# Designing a minibinder against a DUF892 family protein

Target sequence: MPGDAMFQRDYIERLIEECARVLSRALELRRGRQLEPALNQVRQAEEELIGPLRRVLERLEPSSAVEVAGAAQLDRVRMYAALLGEEGLIYHAMQNSASAFLCCRRSLELYAALSLARVQLDQAELEQIHVLMGSLDLSELDERYAQELRRLTTGGRGGSR

Starting binder sequence: SVEDERVIAEIRDGIGAYWADKEKNPGISKAAKVAQLAVLRDKAKRGAKKARARLKASPTASTRSEYETLFRLFKDLTAQIGIVEDEN

The predicted pose of the binder on its target:
């Protein structure tokens, strides 16, 4: 029924808005060197956000996860990629290189998979991608994801065509 | 082709309906979830078979893309069924 679909979308939108506020707060905490509170908030938001998608996002390669999550869930996946990216930056600030790498890589892989699925990423997402790409070597990613990330970041620079 | 694009859209709409049903009915059984996904998986399989025939007859960027999309949908839905079957 239309009311059921409307209720589901409203819930997801409110959840994403809450996660966006958490993300902004965590970024401020990280910049202020309050790393444990930042990490706790981000990880809690991730848990609340991904719920039924957890196994999909954990077990499938990113492009497959995006496809089976479906169009109605892609904003949820976008917010998850953003939270993972911030988690990676927090771990980097904590000098936890292993966790930083894993989170940054997964964030970039999800962003690339979203772009390959024709999701139009916004300016804030592109800015985060740029920051995250500076924190690892793209050779660590599957080449199709690395190629898409290069396209996304040089497209803004290389728009001379 | 128009038919291949329609089938792709129908499968994607069905994936959306699956998640909406799961959210609305958290107690939905594993068997019911698998059955719902299997309908979509089988549609993707049949669609991929037809799209492959069109690709063979007229190999264009469009026929290739449509076939690859349907084949990927089939594989992805098969993997999702496996994830659901592994749930406790």
């Amino acid at each position: 029924m239309p009311g059921d679909a409307m209720f589901q979308r409203d819930y997801i939108e409110r959840l994403i808005e809450e996660c966006a506020r958490v993300l902004s707060r965590a970024l401020e905490l990280r910049r202020g060197r309050q790393l444990e509170p930042a990490l706790n908030q981000v990880r809690q938001a991730e848990e609340e956000l991904i719920g039924p998608l957890r196994r999909v996002l954990e077990r499938l390669e990113p492009s497959s996860a995006v496809e089976v999550a479906g169009a109605a869930q892609l904003d949820r996946v976008r917010m998850y990629a953003a939270l993972l990216g911030e988690e990676g930056l927090i771990y980097h600030a904590m000098q936890n290189s292993a966790s930083a790498f894993l989170c940054c890589r997964r964030s970039l892989e999800l962003y690339a998979a979203l772009s390959l699925a024709r999701v139009q990423l916004d300016q804030a997402e592109l800015e985060q991608i740029h920051v995250l790409m500076g924190s690892l070597d793209l050779s660590e990613l599957d080449e199709r994801y690395a190629q898409e990330l290069r396209r996304l970041t040089t497209g803004g620079r290389g728009g001379s065509r | 082709s128009v038919e291949d694009e329609r089938v792709i859209a129908e499968i994607r709409d069905g994936i959306g309906a699956y998640w909406a049903d799961k959210e609305k009915n958290p107690g939905i059984s594993k068997a019911a979830k698998v059955a719902q996904l299997a309908v979509l998986r089988d549609k993707a399989k049949r669609g991929a078979k037809k799209a492959r025939a069109r690709l063979k007859a007229s190999p264009t960027a469009s026929t290739r893309s449509e076939y690859e999309t349907l084949f990927r949908l089939f594989k992805d839905l098969t993997a999702q069924i496996g994830i659901v079957e592994d749930e406790n």

All structures and binding outcomes here were predicted by a model, and none was measured.

## 1. Asp76 to Asn

In the starting design, binder Asp76 on helix 3 hydrogen-bonded to target Ser64 and lay against both Ser64 and Val68. With Asn in its place, the mutant was far more likely to bind, by the model, and became the running best.

Asn76 kept the bond to target Ser64 and added one to Glu67, although it no longer touched Val68. Binder Arg72 also gained a salt bridge with target Glu67. Asn is about the size of Asp but is neutral and can donate hydrogen bonds, so it probably turned repulsion from Glu67 into attraction.

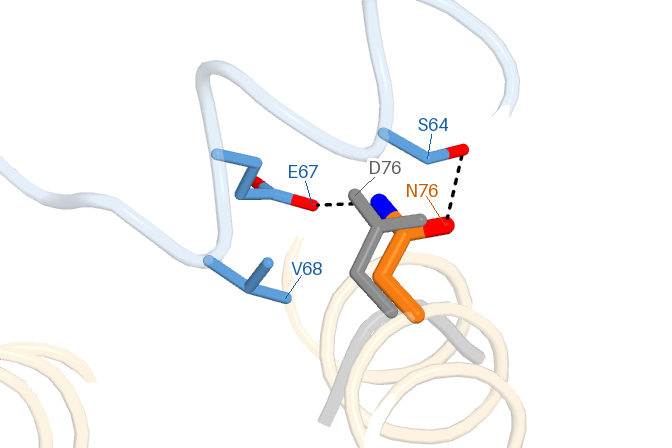
Binder Asp76 to Asn, with the old side chain in gray, the new one in orange, and target Ser64, Glu67 and Val68 in blue. Here and below, any dashes link polar atoms that lie close in one sampled model; the text follows the consensus of the predictions, so the two can differ.

## 2. Asn76 to Tyr and Gln80 to Arg

On binder helix 3, Asn76 had bonded to target Ser64 and Glu67, while Gln80 had rested on target Val68. The model judged this double mutant much less likely to bind than the running best.

It could not be placed reliably on the target, leaving no new contacts to inspect. Tyr may have been too bulky for the small polar site, or Arg ill-suited to a nonpolar neighbor, but the two effects could not be separated.

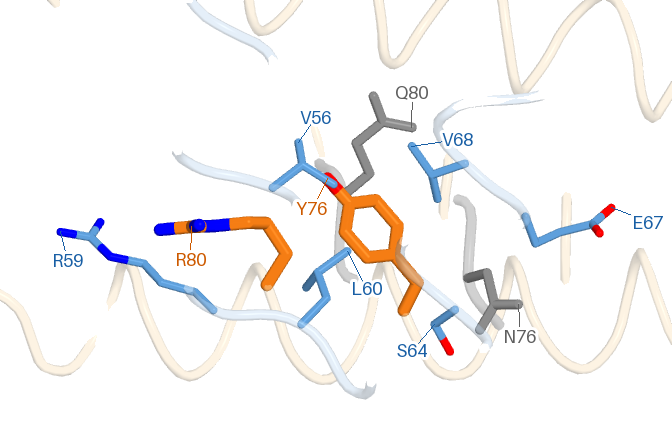
Binder Asn76 to Tyr and Gln80 to Arg, with target residues including Arg59, Ser64, Glu67 and Val68.

## 3. Ile83 to Arg

Binder Ile83, late in helix 3, sat against target Arg59 and Leu60. Substituting Arg made binding far less likely in the model, so Ile stayed.

No dependable bound arrangement emerged. A plausible explanation is that the substitution removed a hydrophobic partner for target Leu60 while bringing a positive charge close to target Arg55 and Arg59.

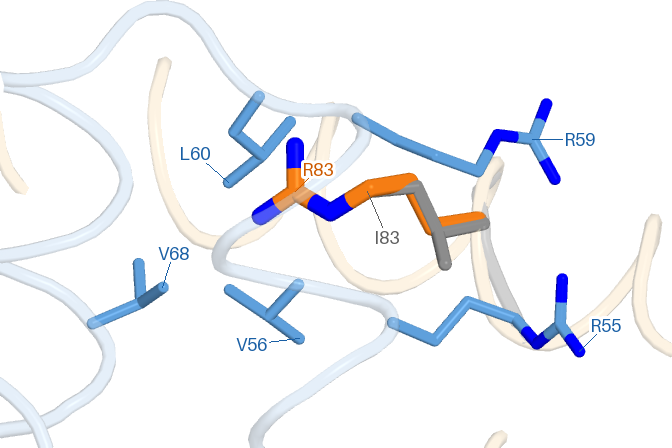
Binder Ile83 to Arg, overlaid on the earlier design's pose, with target Arg55, Val56, Arg59, Leu60 and Val68.

## 4. Leu73 to Lys and Asn76 to Arg

Both of these helix 3 binder residues met target Glu67: Leu73 leaned on it, and Asn76 hydrogen-bonded to it and to Ser64. By the model, the mutant was much less likely to bind, and neither substitution was kept.

Its position on the target was too uncertain to assign contacts. Positive charges near a glutamate look attractive, but these long, flexible side chains may have sacrificed a close fit. Either substitution could have been responsible.

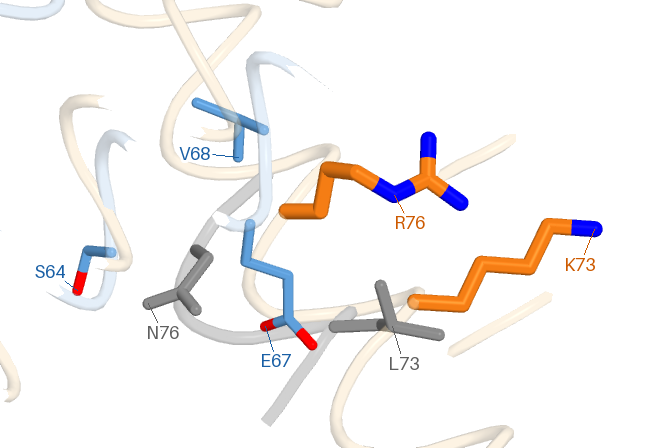
Binder Leu73 to Lys and Asn76 to Arg, overlaid on the earlier design's pose, with target Ser64, Glu67 and Val68.

## 5. Glu23 to Gln

From helix 1, binder Glu23 formed a salt bridge with target Arg76. Exchanging it for Gln lowered the predicted likelihood of binding, and the running best stood.

Gln23 hydrogen-bonded to target Tyr11 and Arg76 and lay against Tyr11. Because Gln preserves the shape of Glu without its charge, the result suggested that neutral hydrogen bonds did not make up for the lost ion pair.

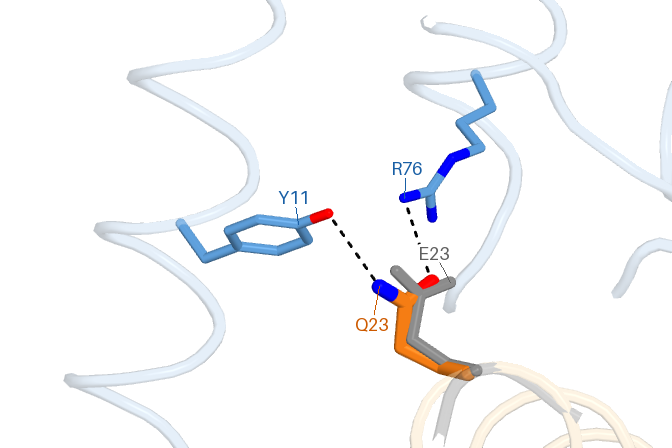
Binder Glu23 to Gln, with target Tyr11 and Arg76.

## 6. Gln80 to Leu

Binder Gln80 on helix 3 touched target Val68. The Leu mutant was more likely to bind, according to the model, and took over as the running best.

Leu80 touched the same valine, so the difference probably lay in the quality of the contact. A valine side chain offers an amide no hydrogen bonds, whereas Leu can cover it without the cost of stripping water from a polar group.

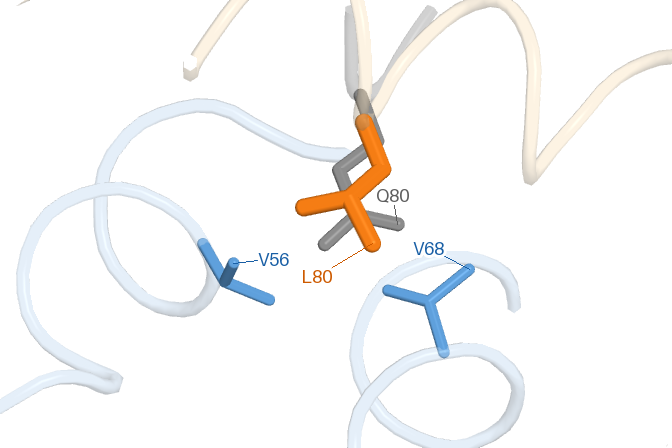
Binder Gln80 to Leu, with target Val56 and Val68.

## 7. Leu77 to Ala and Ala79 to Gln

These binder residues on helix 3 lay at the margin of the interface, Leu77 grazing target Val68 and Ala79 just reaching target Leu60. Together, the substitutions left the design far less likely to bind in the model, and both were dropped.

Ala77 had no consistent target contact, while Gln79 settled against target Leu60. Binder Arg12 gained a salt bridge with target Glu67 and binder Asn76 met target Val68, but binder Trp19 lost its packing against target Ala69. These shifts did not readily explain so large a decline. Shortening Leu77 may have removed support within the binder, though it was not tested alone.

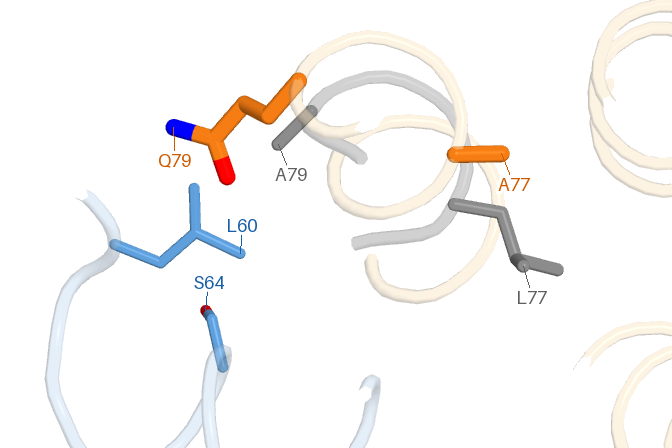
Binder Leu77 to Ala and Ala79 to Gln, with target Leu60 and Ser64.

## 8. Arg12 to His and Glu87 to Leu

Binder Arg12 on helix 1 made only glancing contact with target Glu67, as did binder Glu87, in the terminal loop, with target Arg55. The model rated the mutant less likely to bind, and it was set aside.

His12 found no lasting partner, and Leu87 rested on target Arg55. Binder Leu80 reached target Val56, but binder Trp19 and Ile83 lost contact with target Pro52 and Arg55, respectively. Each substitution removed a charge opposite to that of a nearby target residue, so either might have cost some attraction.

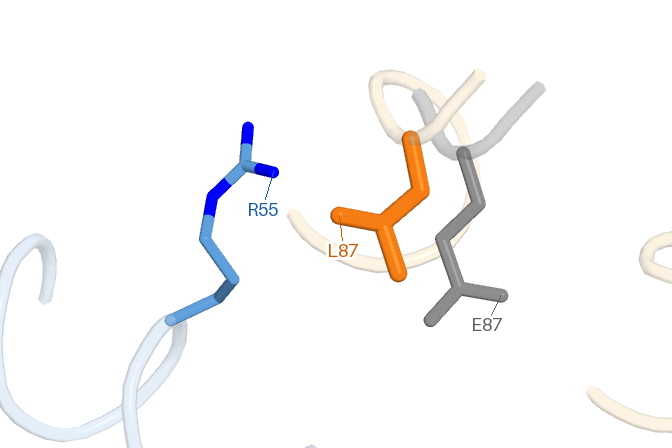
Binder Glu87 to Leu, with target Arg55.

## 9. Ile83 to Val

In the running best, binder Ile83 nestled among target Arg55, Val56, Arg59 and Leu60. Trimming it to Val left the modelled likelihood of binding about the same, and Ile was retained.

Val83 still touched target Arg55 and Leu60, and binder Glu23 picked up a contact with target Pro52. Unlike Arg, Val preserved a branched, nonpolar side chain, which apparently mattered more than the extra reach of Ile.

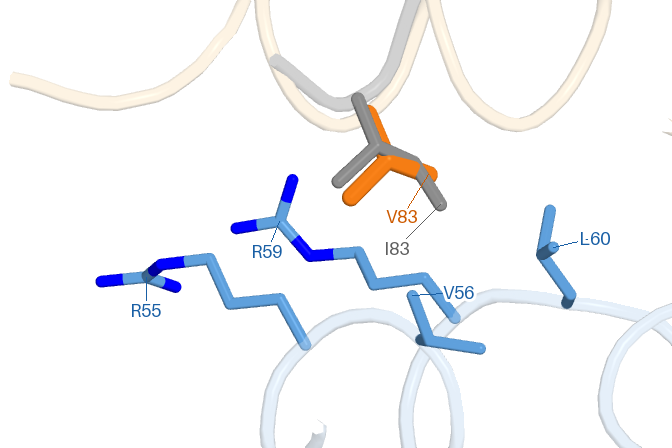
Binder Ile83 to Val, with target Arg55, Val56, Arg59 and Leu60.

## 10. Glu66 to Gln

Binder Glu66 on helix 3 had no persistent contact with the target. By the model, the Gln mutant was about as likely to bind as the running best, which stayed in place.

Gln66 also remained clear of the target. Elsewhere, binder Ala79 met target Leu60 and binder Trp19 parted from target Pro52. The charge at position 66 was probably too remote to matter much.

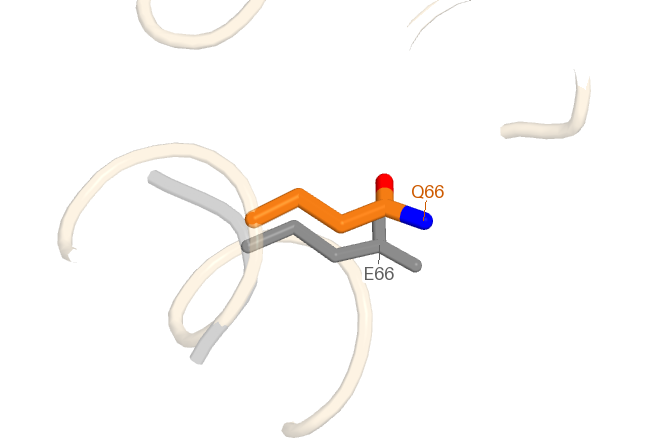
Binder Glu66 to Gln, with no target residue near enough to be drawn.

## 11. Lys22 to Val and Ile83 to Val

Binder Lys22 on helix 1 lay against target Pro52, while binder Ile83 contacted target Arg55, Val56, Arg59 and Leu60. With Val at both positions, binding became more likely in the model, and this mutant was carried forward as the running best.

Val22 kept the contact with target Pro52, and Val83 kept those with Arg55 and Leu60. Since Ile83 to Val alone had made little difference, the gain probably came from Lys22 to Val, alone or in concert with it. A compact hydrophobic side chain may suit the nonpolar proline ring better than a flexible, charged one.

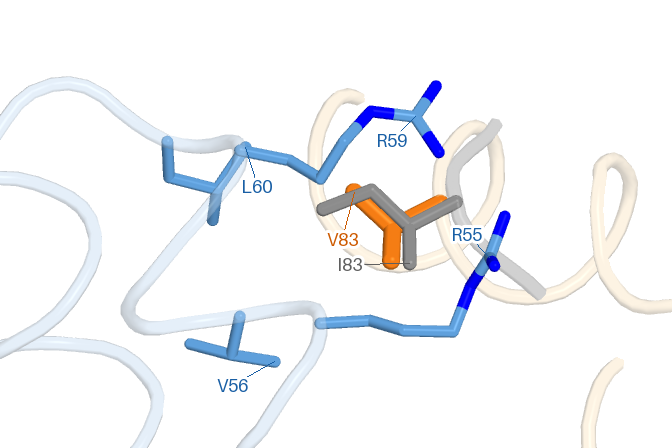
Binder Ile83 to Val, one substitution of the pair, with target Arg55, Val56, Arg59 and Leu60.

## 12. Glu23 to Arg

Besides its salt bridge with target Arg76, binder Glu23 now hydrogen-bonded to target Gln8 and touched Gln8, Tyr11 and Pro52. Reversing its charge gave a mutant that the model found far less likely to bind, so Glu remained.

Arg23 made only a hydrogen bond to the backbone of target Pro52. Some contacts appeared elsewhere, but binder Trp19 lost its bond to the backbone of target Ala69 and its contact with Gln73, and binder Val22 left target Pro52. Repulsion from target Arg76 probably unsettled helix 1. That would fit the order at this position: negative ahead of neutral, with positive the most damaging.

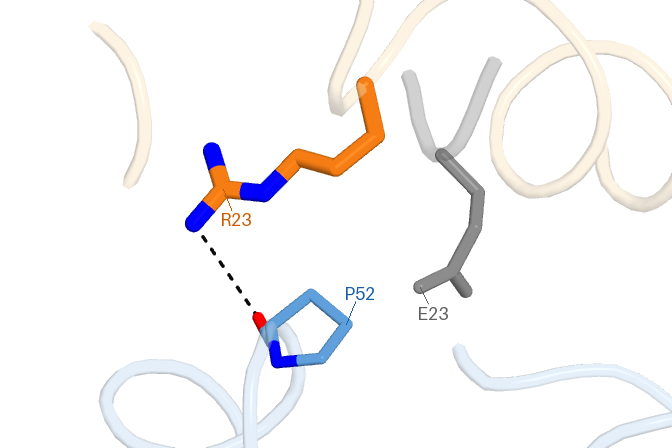
Binder Glu23 to Arg, with the old binder overlaid on the new pose and target Pro52 drawn.

## 13. Leu77 to Phe

Binder Leu77 on helix 3 only brushed target Val68. The predicted likelihood of binding fell sharply with Phe, and the running best was unchanged.

Phe77 made fuller contact with target Val68, and binder Leu80 reached target Val56. On binder helix 1, however, Trp19 lost its bond to the target Ala69 backbone, Glu23 its contact with target Tyr11, and Lys24 its salt bridge with target Asp4. The large ring may have shifted how the helices sat on the target, gaining local contact at the expense of more distant ones.

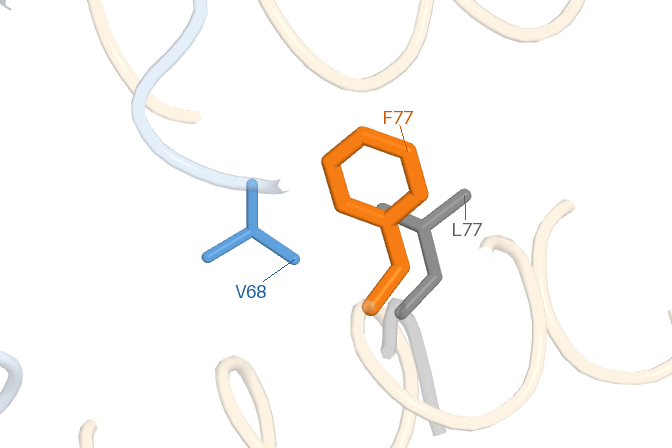
Binder Leu77 to Phe, with target Val68.

## 14. Asn76 to Met

Binder Asn76 still hydrogen-bonded to target Ser64 and Glu67. With Met there, the design was much less likely to bind, by the model, and Asn was kept.

Met76 lay against target Ser64, Glu67 and Val68 but made neither hydrogen bond. Binder Arg12 gained a salt bridge with target Glu67, while binder Ile15 and Val83 lost touch with target Val68 and Leu60, respectively. The bond from binder Trp19 to the target Ala69 backbone also disappeared. The site seemed to favor a small, neutral hydrogen-bonding group, consistent with the results for Asp and for the double mutants carrying Tyr or Arg.

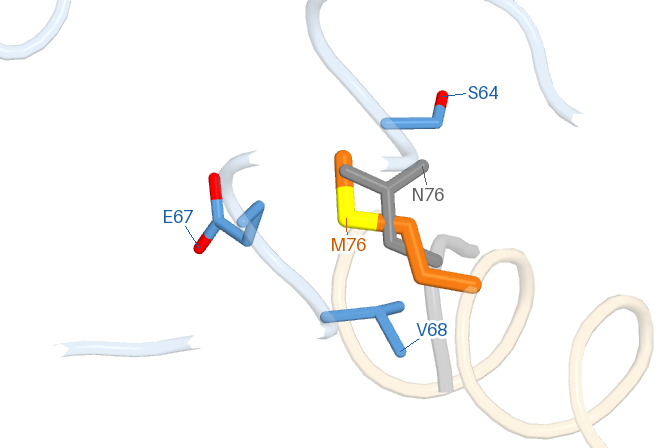
Binder Asn76 to Met, with target Ser64, Glu67 and Val68.

## 15. Leu77 to Val

Binder Leu77, with its faint contact to target Val68, was shortened to Val. The model saw essentially no change in the likelihood of binding, and the running best kept Leu.

Val77 skimmed target Val68 just as lightly. Alongside Phe and, less conclusively, Ala, this suggested that a medium-sized aliphatic residue gave support here without crowding.

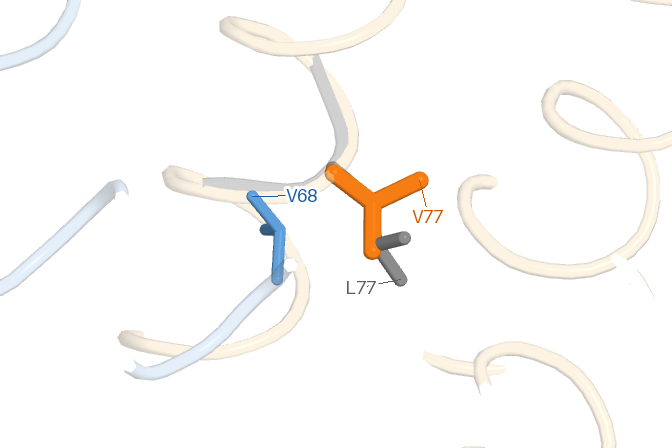
Binder Leu77 to Val, with target Val68.

## The best design and what the target wants

The best design was mutant 11, carrying Lys22 to Val, Asp76 to Asn, Gln80 to Leu and Ile83 to Val. By the model, it was far more likely to bind than the starting design, and its interface was predicted with confidence.

Final binder sequence: SVEDERVIAEIRDGIGAYWADVEKNPGISKAAKVAQLAVLRDKAKRGAKKARARLKASPTASTRSEYETLFRLFKNLTALIGVVEDEN

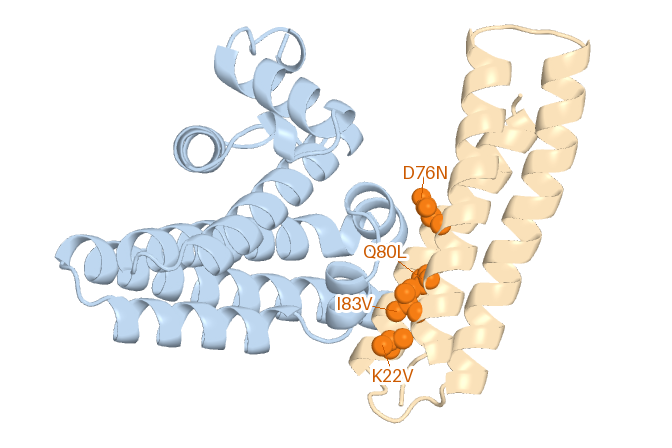
The whole final complex, with the target in pale blue, the binder in pale orange and the side chains that differ from the start as orange spheres.

On binder helix 1, the predictions favored a negative charge at position 23, facing target Arg76, and probably a compact hydrophobic residue at 22, against target Pro52. Binder Trp19 was never varied but looked like an anchor: it touched target Pro52, Leu53, Val56, Ala69 and Gln73 and hydrogen-bonded to the backbone of Val68 and Ala69.

On binder helix 3, they favored a small neutral amide at 76 for target Ser64 and Glu67, Leu at 80 for target Val68, Ile or Val at 83 beside target Arg55 and Leu60, and Leu or Val at 77. Salt bridges from binder Lys24, Arg72 and Asp86 to target Asp4, Glu67 and Arg59, respectively, added to the interface, though their value went untested.

The predictions argued against Arg at binder positions 23 and 83, acidic or long side chains at 76, and an aromatic ring at 77. They favored matching the charge, polarity and size of each side chain to its site over simply adding contacts.